Reshaping a minibinder for a Sey1/RHD3-like three-helix bundle

We began with a 93-residue minibinder that laid its first and fourth helices, along with several loops, across the helices of its target, a Sey1/RHD3-like three-helix bundle domain-containing protein from the NPAAA clade.

The starting design: PKISLKEVYELLFGIDYNYNFEGFSSELKKEAEKLKNVLNSGKDKDKEIKALIVKIISEFEKTISEEEKGKISKTLAETMKLAIKLLKVILKQ

The target: MLGHIRSGTLDKVKEAFDKALKGGDGFSVVANNCIRSCMVQFYEACTDVVIEQTNWDTSKVREKLLRDIDGHVAIVRATKISELTSSYEVCL

This is the structural model for those sequences.
């Protein structure tokens, strides 16, 4: 159950992140909003589904979700750094 | 065409470390903050900016060497290698 919430939250946030970047918003603004939104959406999904269960499985799943979204953000950052470097080298 | 240094700064350092599991060293954060302040001052400080970029490259190199000790992820280390390449291109301007 928590694994479905984690993967569902991750997929939604990745899609929103990629869409906002295509819309021209700054990378750091989009990334920070994405991470914050991810944590809020996960919390809300957990609250809606399972309130009577203990919080320790939620903590481990939350930490994994953070690592997953941070990993996605890092890949996008590396791509943008490479794009900037290549664009600049073409102009030289 | 020039690369905006403010844009590069935000790309490299603009993420809130409170949400990341792996972060920059305290010395790298210190040098990044100095660069942020110079960029925001609105003053033409080309020599100071370039000196800070050189220091930031050095701190990235130190951080990359610490990946072998497991202190940062391989993904972050590869990002820092790309950042060093970009910063060296900027220094040539």
């Amino acid at each position: 159950m928590l694994g479905h919430i984690r993967s569902g939250t991750l997929d939604k946030v990745k899609e929103a992140f990629d869409k906002a970047l295509k819309g021209g918003d700054g990378f750091s603004v989009v990334a920070n909003n994405c991470i914050r939104s991810c944590m809020v959406q996960f919390y809300e999904a957990c609250t809606d589904v399972v309130i009577e269960q203990t919080n320790w499985d939620t903590s481990k799943v939350r930490e994994k979700l953070l690592r997953d979204i941070d990993g996605h953000v890092a890949i996008v950052r590396a791509t943008k750094i490479s794009e900037l470097t290549s664009s600049y080298e073409v102009c030289l | 065409p020039k690369i905006s240094l403010k844009e590069v700064y935000e790309l490299l350092f603009g993420i809130d470390y409170n949400y990341n599991f792996e972060g920059f060293s305290s010395e790298l954060k210190k040098e990044a903050e100095k660069l942020k302040n110079v960029l925001n001052s609105g003053k033409d400080k080309d020599k100071e900016i370039k000196a800070l970029i050189v220091k930031i490259i050095s701190e990235f190199e130190k951080t990359i060497s610490e990946e072998e000790k497991g202190k940062i992820s391989k993904t972050l280390a590869e990002t820092m290698k790309l950042a060093i390449k970009l910063l060296k291109v900027i220094l040539k301007q």

The binder's first helix set L11 among target F27, R77, K80 and I81, and the following loop reached target A31, N32 and I35. The fourth helix ran along the target from R77 to E89. All structures and outcomes here were computed, and none was measured. At each step, a script made swaps in the incumbent, the best binder so far.

The first step, G14H/I15L/D16I, ranked lower than the start. In this loop, the backbones of binder G14 and D16 had hydrogen-bonded to target N32. Those bonds disappeared, and the new leucine left target F27 and A31 for R77. The histidine took over the vacated surface and bonded to target R77, apparently without making up the loss.

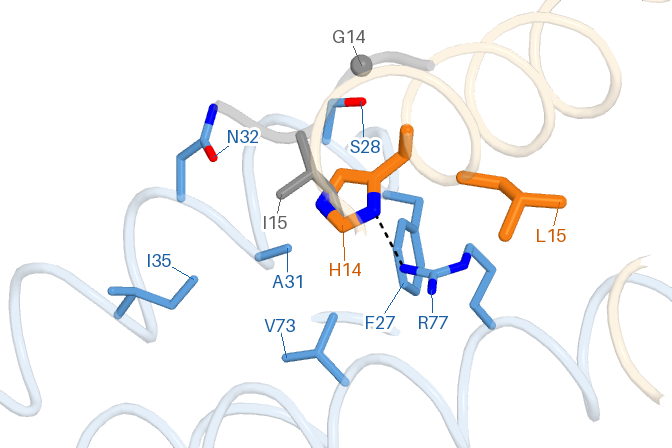
G14H and I15L near target F27, N32 and R77, with old side chains gray, new ones orange and target residues blue. The close-ups each come from a single predicted structure, whose polar contacts are dashed; some don't hold up in repeat predictions, and the text doesn't count them.

G14A/F21L/L82Q/A83S, again made on the start, was predicted to be deleterious. The alanine preserved the backbone bond to target N32, while binder positions 21 and 83 remained peripheral. On the fourth helix, the glutamine kept target A78 but lost I81, so trading a nonpolar contact for a polar side chain may have been the cost.

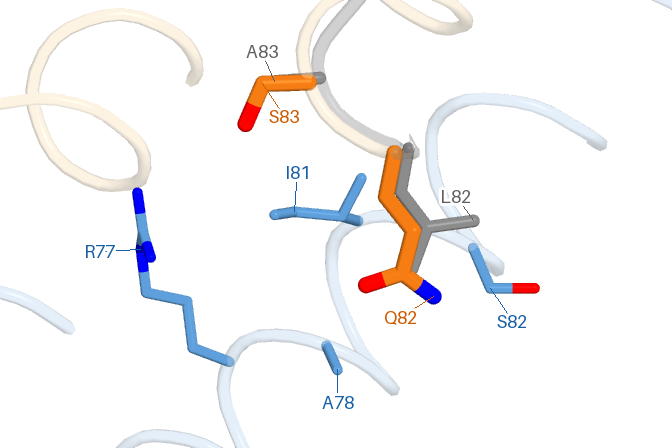
L82Q and A83S beside target R77, A78 and I81.

Q93K, at the binder's C-terminus, was predicted to be neutral. Lysine stayed against target Y88 and also reached L92, while the binder's other end let go of target C91 and Y88. The start remained the incumbent.

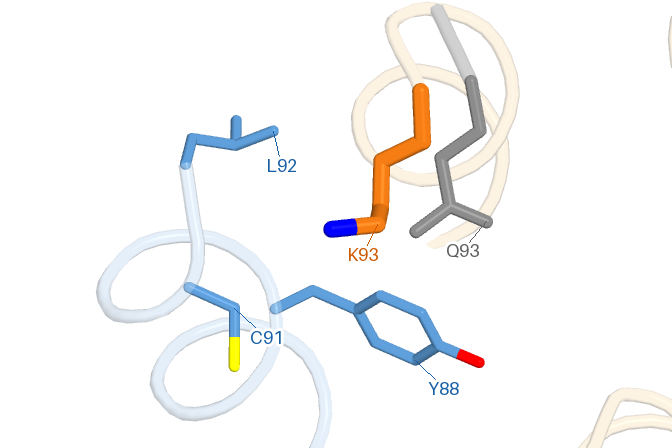
Q93K with target Y88, C91 and L92.

Y19S/F21Y/Q93R ranked about level with the start and was set aside. Shrinking the loop tyrosine to serine gave up target I35, the new tyrosine found no lasting partner, and the arginine added target L92. These changes either offset one another or mattered little.

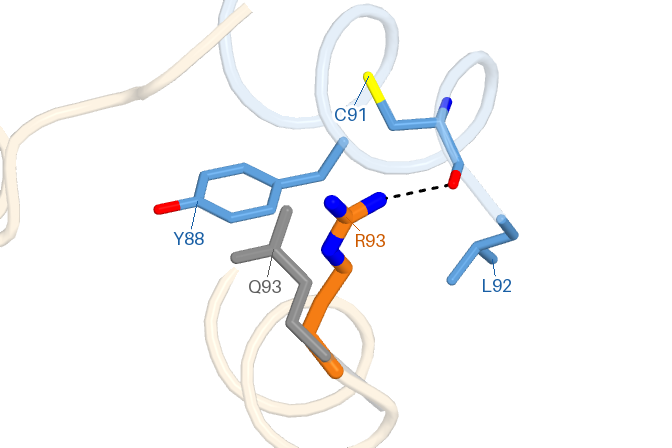
Q93R near target Y88 and L92, with the old binder laid onto the new pose.

I3P/E10D/Y19R/E22L ranked higher and became the incumbent. Near the N-terminus, isoleucine had touched only target Y88, whereas proline nestled against L84, S87 and Y88, with a backbone hydrogen bond to that tyrosine. In the first helix, the shorter aspartate kept the bond to target S28 and added bonds to the backbone of F27 and S28. These residues begin a helix, where exposed backbone amides typically welcome a carboxylate. The arginine exchanged target I35 for D70 and a backbone bond to R77, and the leucine had no stable contact. No swap could be credited alone.

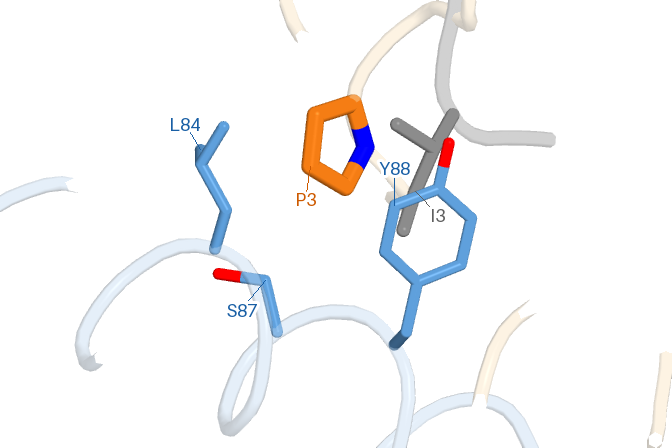
I3P against target L84, S87 and Y88.

On that background, P1S/L11V/V89R was predicted to be beneficial, and all three swaps were carried forward. The smaller valine stayed among target F27, R77, K80 and L84, though it lost I81 and the backbone bond to R77. On the fourth helix, arginine kept target Y88, left E89 and hydrogen-bonded to the backbone of T85. The serine only grazed the target. Binder E7 also formed a salt bridge with target K80, so new polar contacts may have contributed.

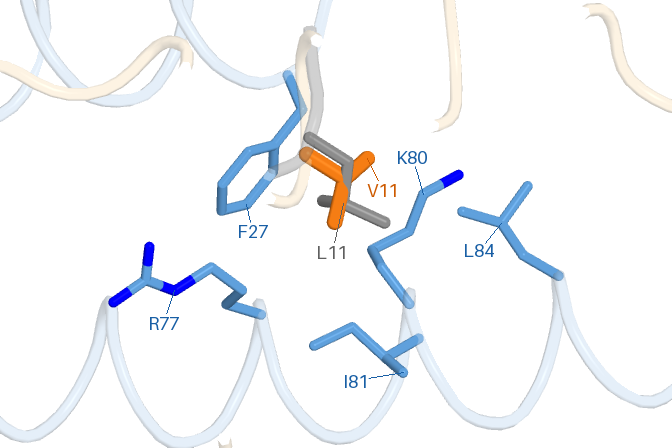
L11V among target F27, R77, K80, I81 and L84.

The single swap M80H ranked higher and gave us a new incumbent. Neither methionine nor histidine at this fourth-helix position made steady contact with the target. Elsewhere, binder F21 settled onto target I35, D70 and V73, while the salt bridge to target K80 and binder L82's contact with target I81 were lost. The effect was presumably indirect, perhaps through better seating of the loop's phenylalanine.

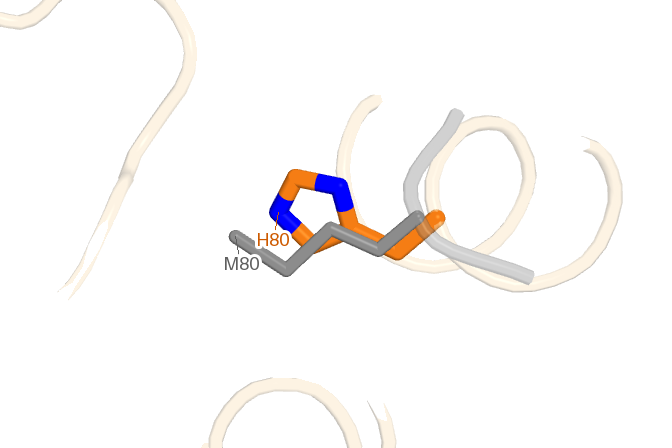
M80H, with no target residue close enough to be drawn.

V11F/L12K/L22A/F24I ranked far lower. In the incumbent, binder V11 fitted against target F27, K80 and L84, binder L12 covered target I81, and binder L22 leaned on target R77. The variant could not be placed reliably, so its contacts were unknown. Putting both bulk and charge on the first helix's nonpolar face plausibly spoiled the fit.

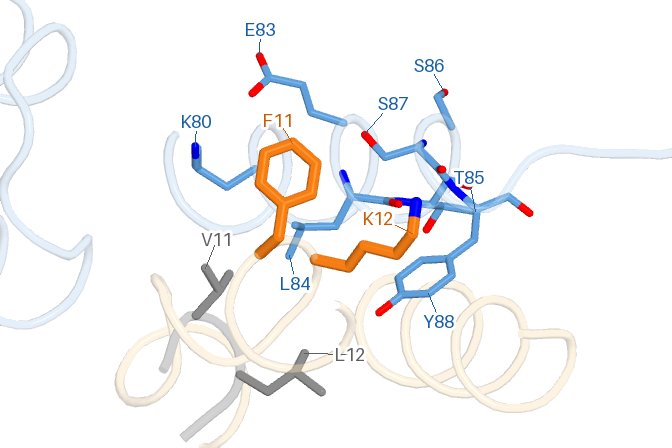
V11F and L12K near target K80, L84 and Y88, with the variant laid onto the earlier design's pose.

With K2E/D10S/I15L, the design ranked lower. The glutamate retained target Y88. Serine still bonded to target S28 but missed the backbone of F27, and leucine shifted from target A31 to V73. Binder F21 meanwhile lost target I35 and V73, suggesting that the leucine had intruded on its site.

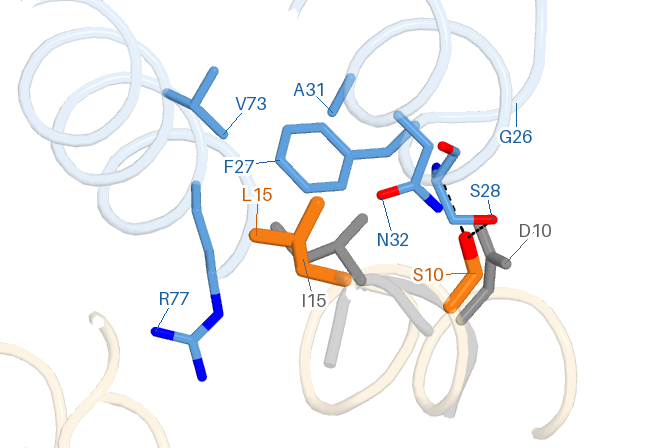
I15L and D10S near target F27, S28, A31 and V73.

I15V/R19M/A83I/R89K was predicted to be deleterious. The incumbent's R19 lay against target L66 and formed a salt bridge with D70, and uncharged methionine did neither. Lysine lacked the old arginine's bond to the backbone of target T85, and binder F21 again slipped off target I35 and V73. Valine kept target F27 and A31, and isoleucine gained a hold on I81, but the losses seemed to weigh more.

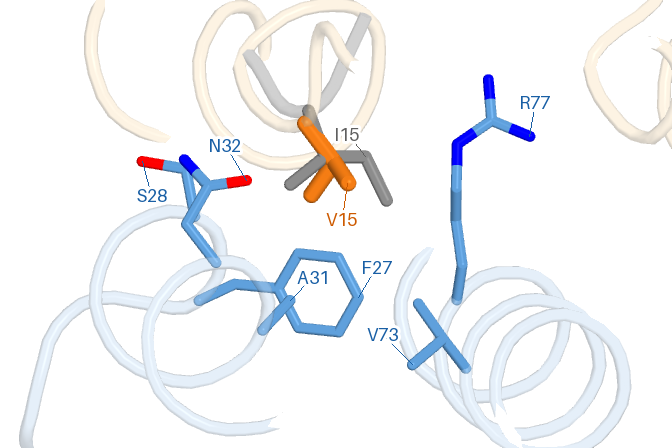
I15V beside target F27, S28 and A31.

Reversing a charge with R89E was predicted to be neutral, and the incumbent stayed. The glutamate kept contact with target Y88, lost the bond to T85 and sat close to the target's own negatively charged E89. We might have expected a penalty, and the contacts did not explain its absence. The arginine's hydrogen bond therefore appeared dispensable.

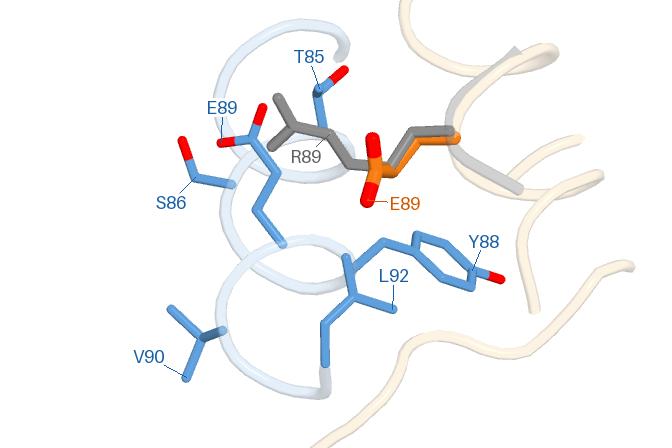
R89E beside target T85, Y88 and E89.

S4T/D10N/Q93R ranked below the incumbent. Binder positions 4 and 93 met target Y88 much as before. Asparagine, similar in size to aspartate but uncharged, still touched target S28 yet lost the hydrogen bonds to F27 and S28. That pointed to a need for the carboxylate, although the swap was not tested alone.

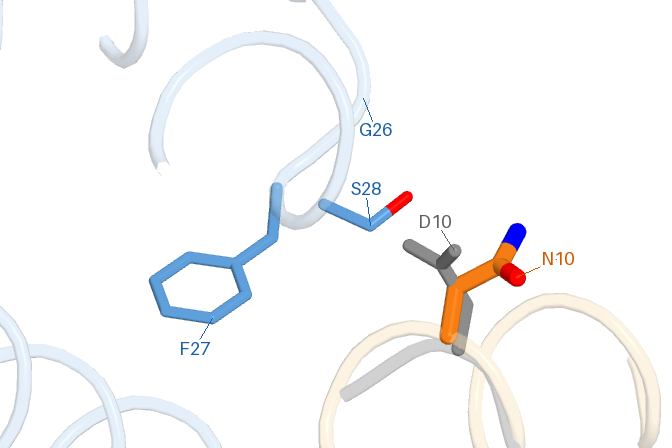
D10N next to target G26, F27 and S28.

I15Y, made by itself, was predicted to be deleterious. Isoleucine had rested on target F27 and A31. The larger tyrosine left F27, spread onto target I35 and V73 and hydrogen-bonded to D70, while binder F21 lost its hold on that same nonpolar pair. The two rings probably competed for one patch, so the new contacts came at a neighbour's expense.

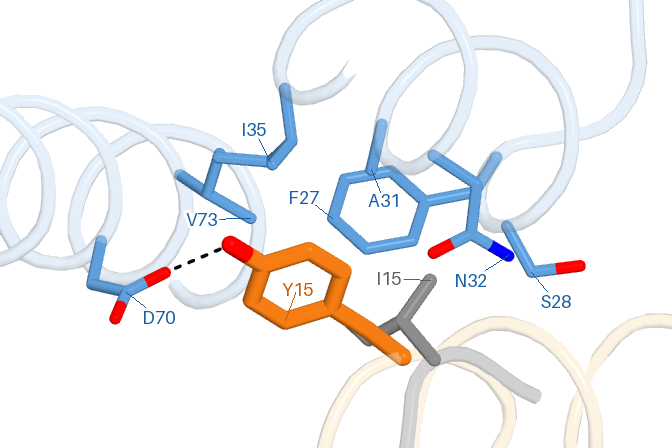
I15Y among target F27, A31, I35, D70 and V73.

Next came S4N/D10E/V11L, which ranked lower. It restored two starting residues in the first helix. Leucine regained target I81 but lost L84, and the longer glutamate bonded to target S28 without engaging the backbone there. The asparagine only brushed target Y88. Binder P3 also lost target L84 and S87, hinting that the shorter side chains had helped the N-terminus lie close.

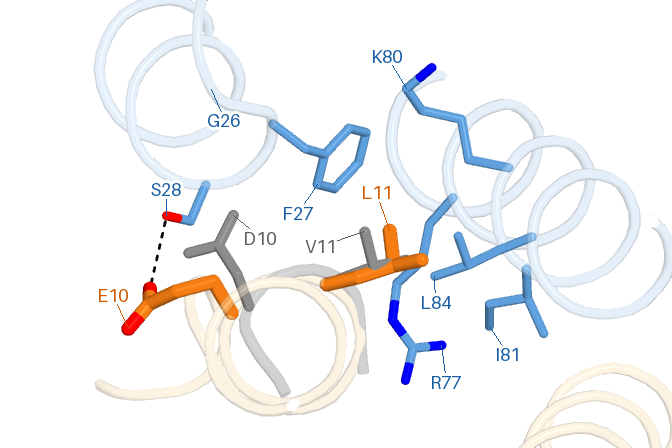
V11L and D10E near target F27, S28, I81 and L84.

E7D/L12Y/G14D/F24W was predicted to be strongly deleterious. Binder E7 and L12 had touched target L84 and I81, respectively, while binder G14 skimmed target S28 and N32 and binder F24 skimmed target R77. No trustworthy arrangement emerged for the variant. Crowding by the larger residues, or loss of glycine's backbone freedom, could have been responsible.

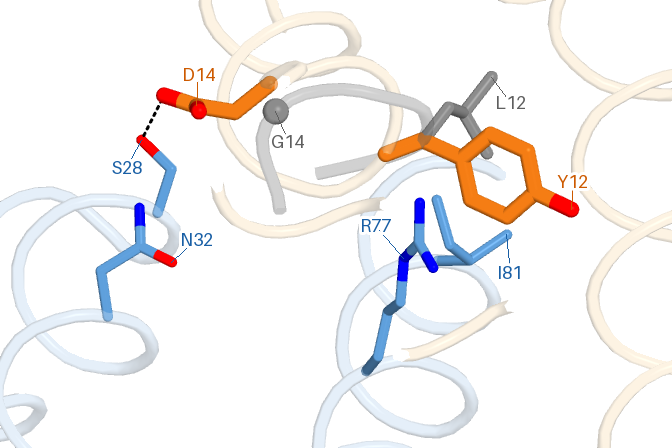
L12Y and G14D with target S28, N32, R77 and I81.

For G14Y/R19F/L22S/R89E, the ranking was far lower, and the modelled complex was too uncertain to read. The swaps removed the arginine paired with target D70 and the leucine lying on target R77, and replaced the loop's glycine with a large ring. Since R89E alone had been neutral, suspicion fell on the three loop swaps.

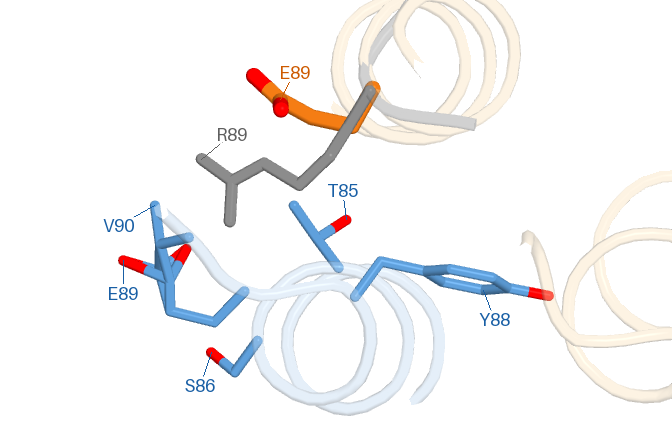
R89E near target T85, Y88 and E89, with the variant laid onto the earlier design's pose.

P3S/F21N/T79L/R89L ranked lower. Serine hydrogen-bonded to target S87 and Y88 but lacked proline's snug fit, and asparagine abandoned the phenylalanine's patch at target I35, D70 and V73. The salt bridge to target D70 went too. The leucines reached target A74 and E89, which apparently did not compensate.

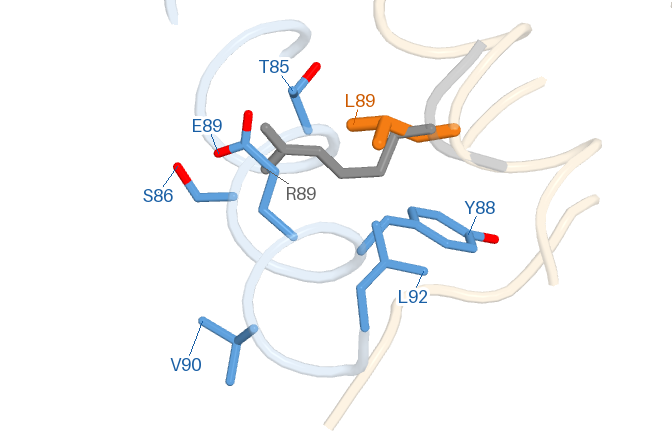
R89L beside target T85, Y88 and E89.

Y17E/R19K/F24A/Q93H was predicted to be deleterious. Binder positions 17 and 24 had little contact to lose, and histidine kept target Y88. Lysine preserved the positive charge yet held neither target L66 nor D70, and binder F21 drifted from target I35 and D70 toward R77. Arginine's reach and broad charged tip may have mattered beyond its charge.

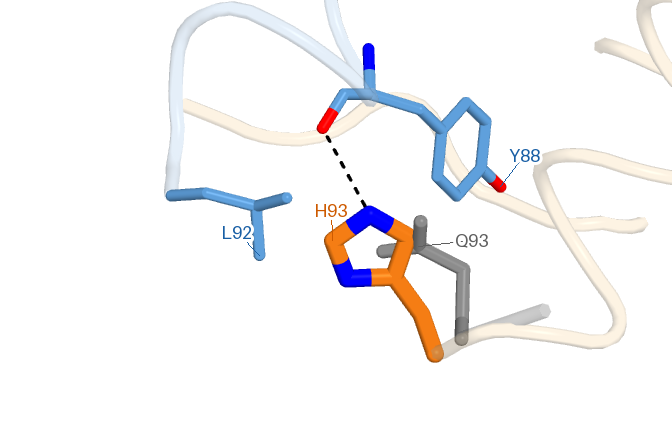
Q93H near target Y88 and L92.

The best design overall was the incumbent from the seventh step. It carried P1S/I3P/E10D/L11V/Y19R/E22L/M80H/V89R, ranked far higher than the start and had a confidently predicted interface.

Its sequence: SKPSLKEVYDVLFGIDYNRNFLGFSSELKKEAEKLKNVLNSGKDKDKEIKALIVKIISEFEKTISEEEKGKISKTLAETHKLAIKLLKRILKQ

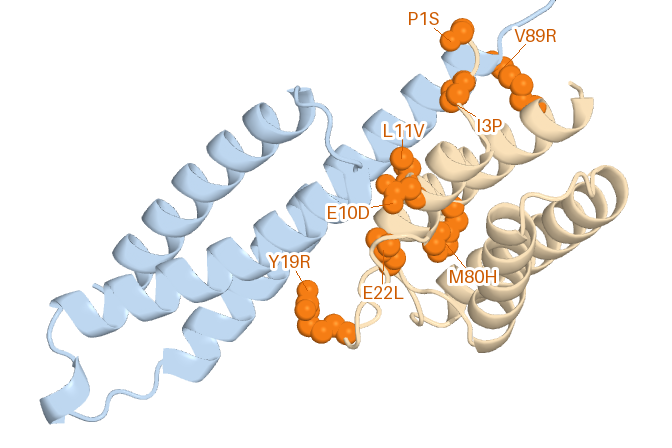
The whole final complex, with the target pale blue, the binder pale orange and side chains that differ from the start as orange spheres.

So what did this target want? Most swaps came in groups, so the preferences are largely inferred. The predictions favored proline at binder position 3 against target L84, S87 and Y88, and aspartate at binder position 10 for the backbone of target F27 and S28. They favored modest nonpolar side chains, binder V11, L12 and I15, over target F27, A31, I81 and L84. In the loop, they favored binder R19 paired with target D70 and binder F21 on target I35 and V73, with binder H80 helping from outside the interface. Binder L82 and the never-varied L86 supplied the fourth helix's nonpolar face, while positions 89 and 93 tolerated changes in charge.

The predictions argued against replacing binder G14, putting bulky or charged residues at positions 11 and 12, lengthening or neutralizing D10, giving up R19, or letting position 15 crowd F21 off its patch.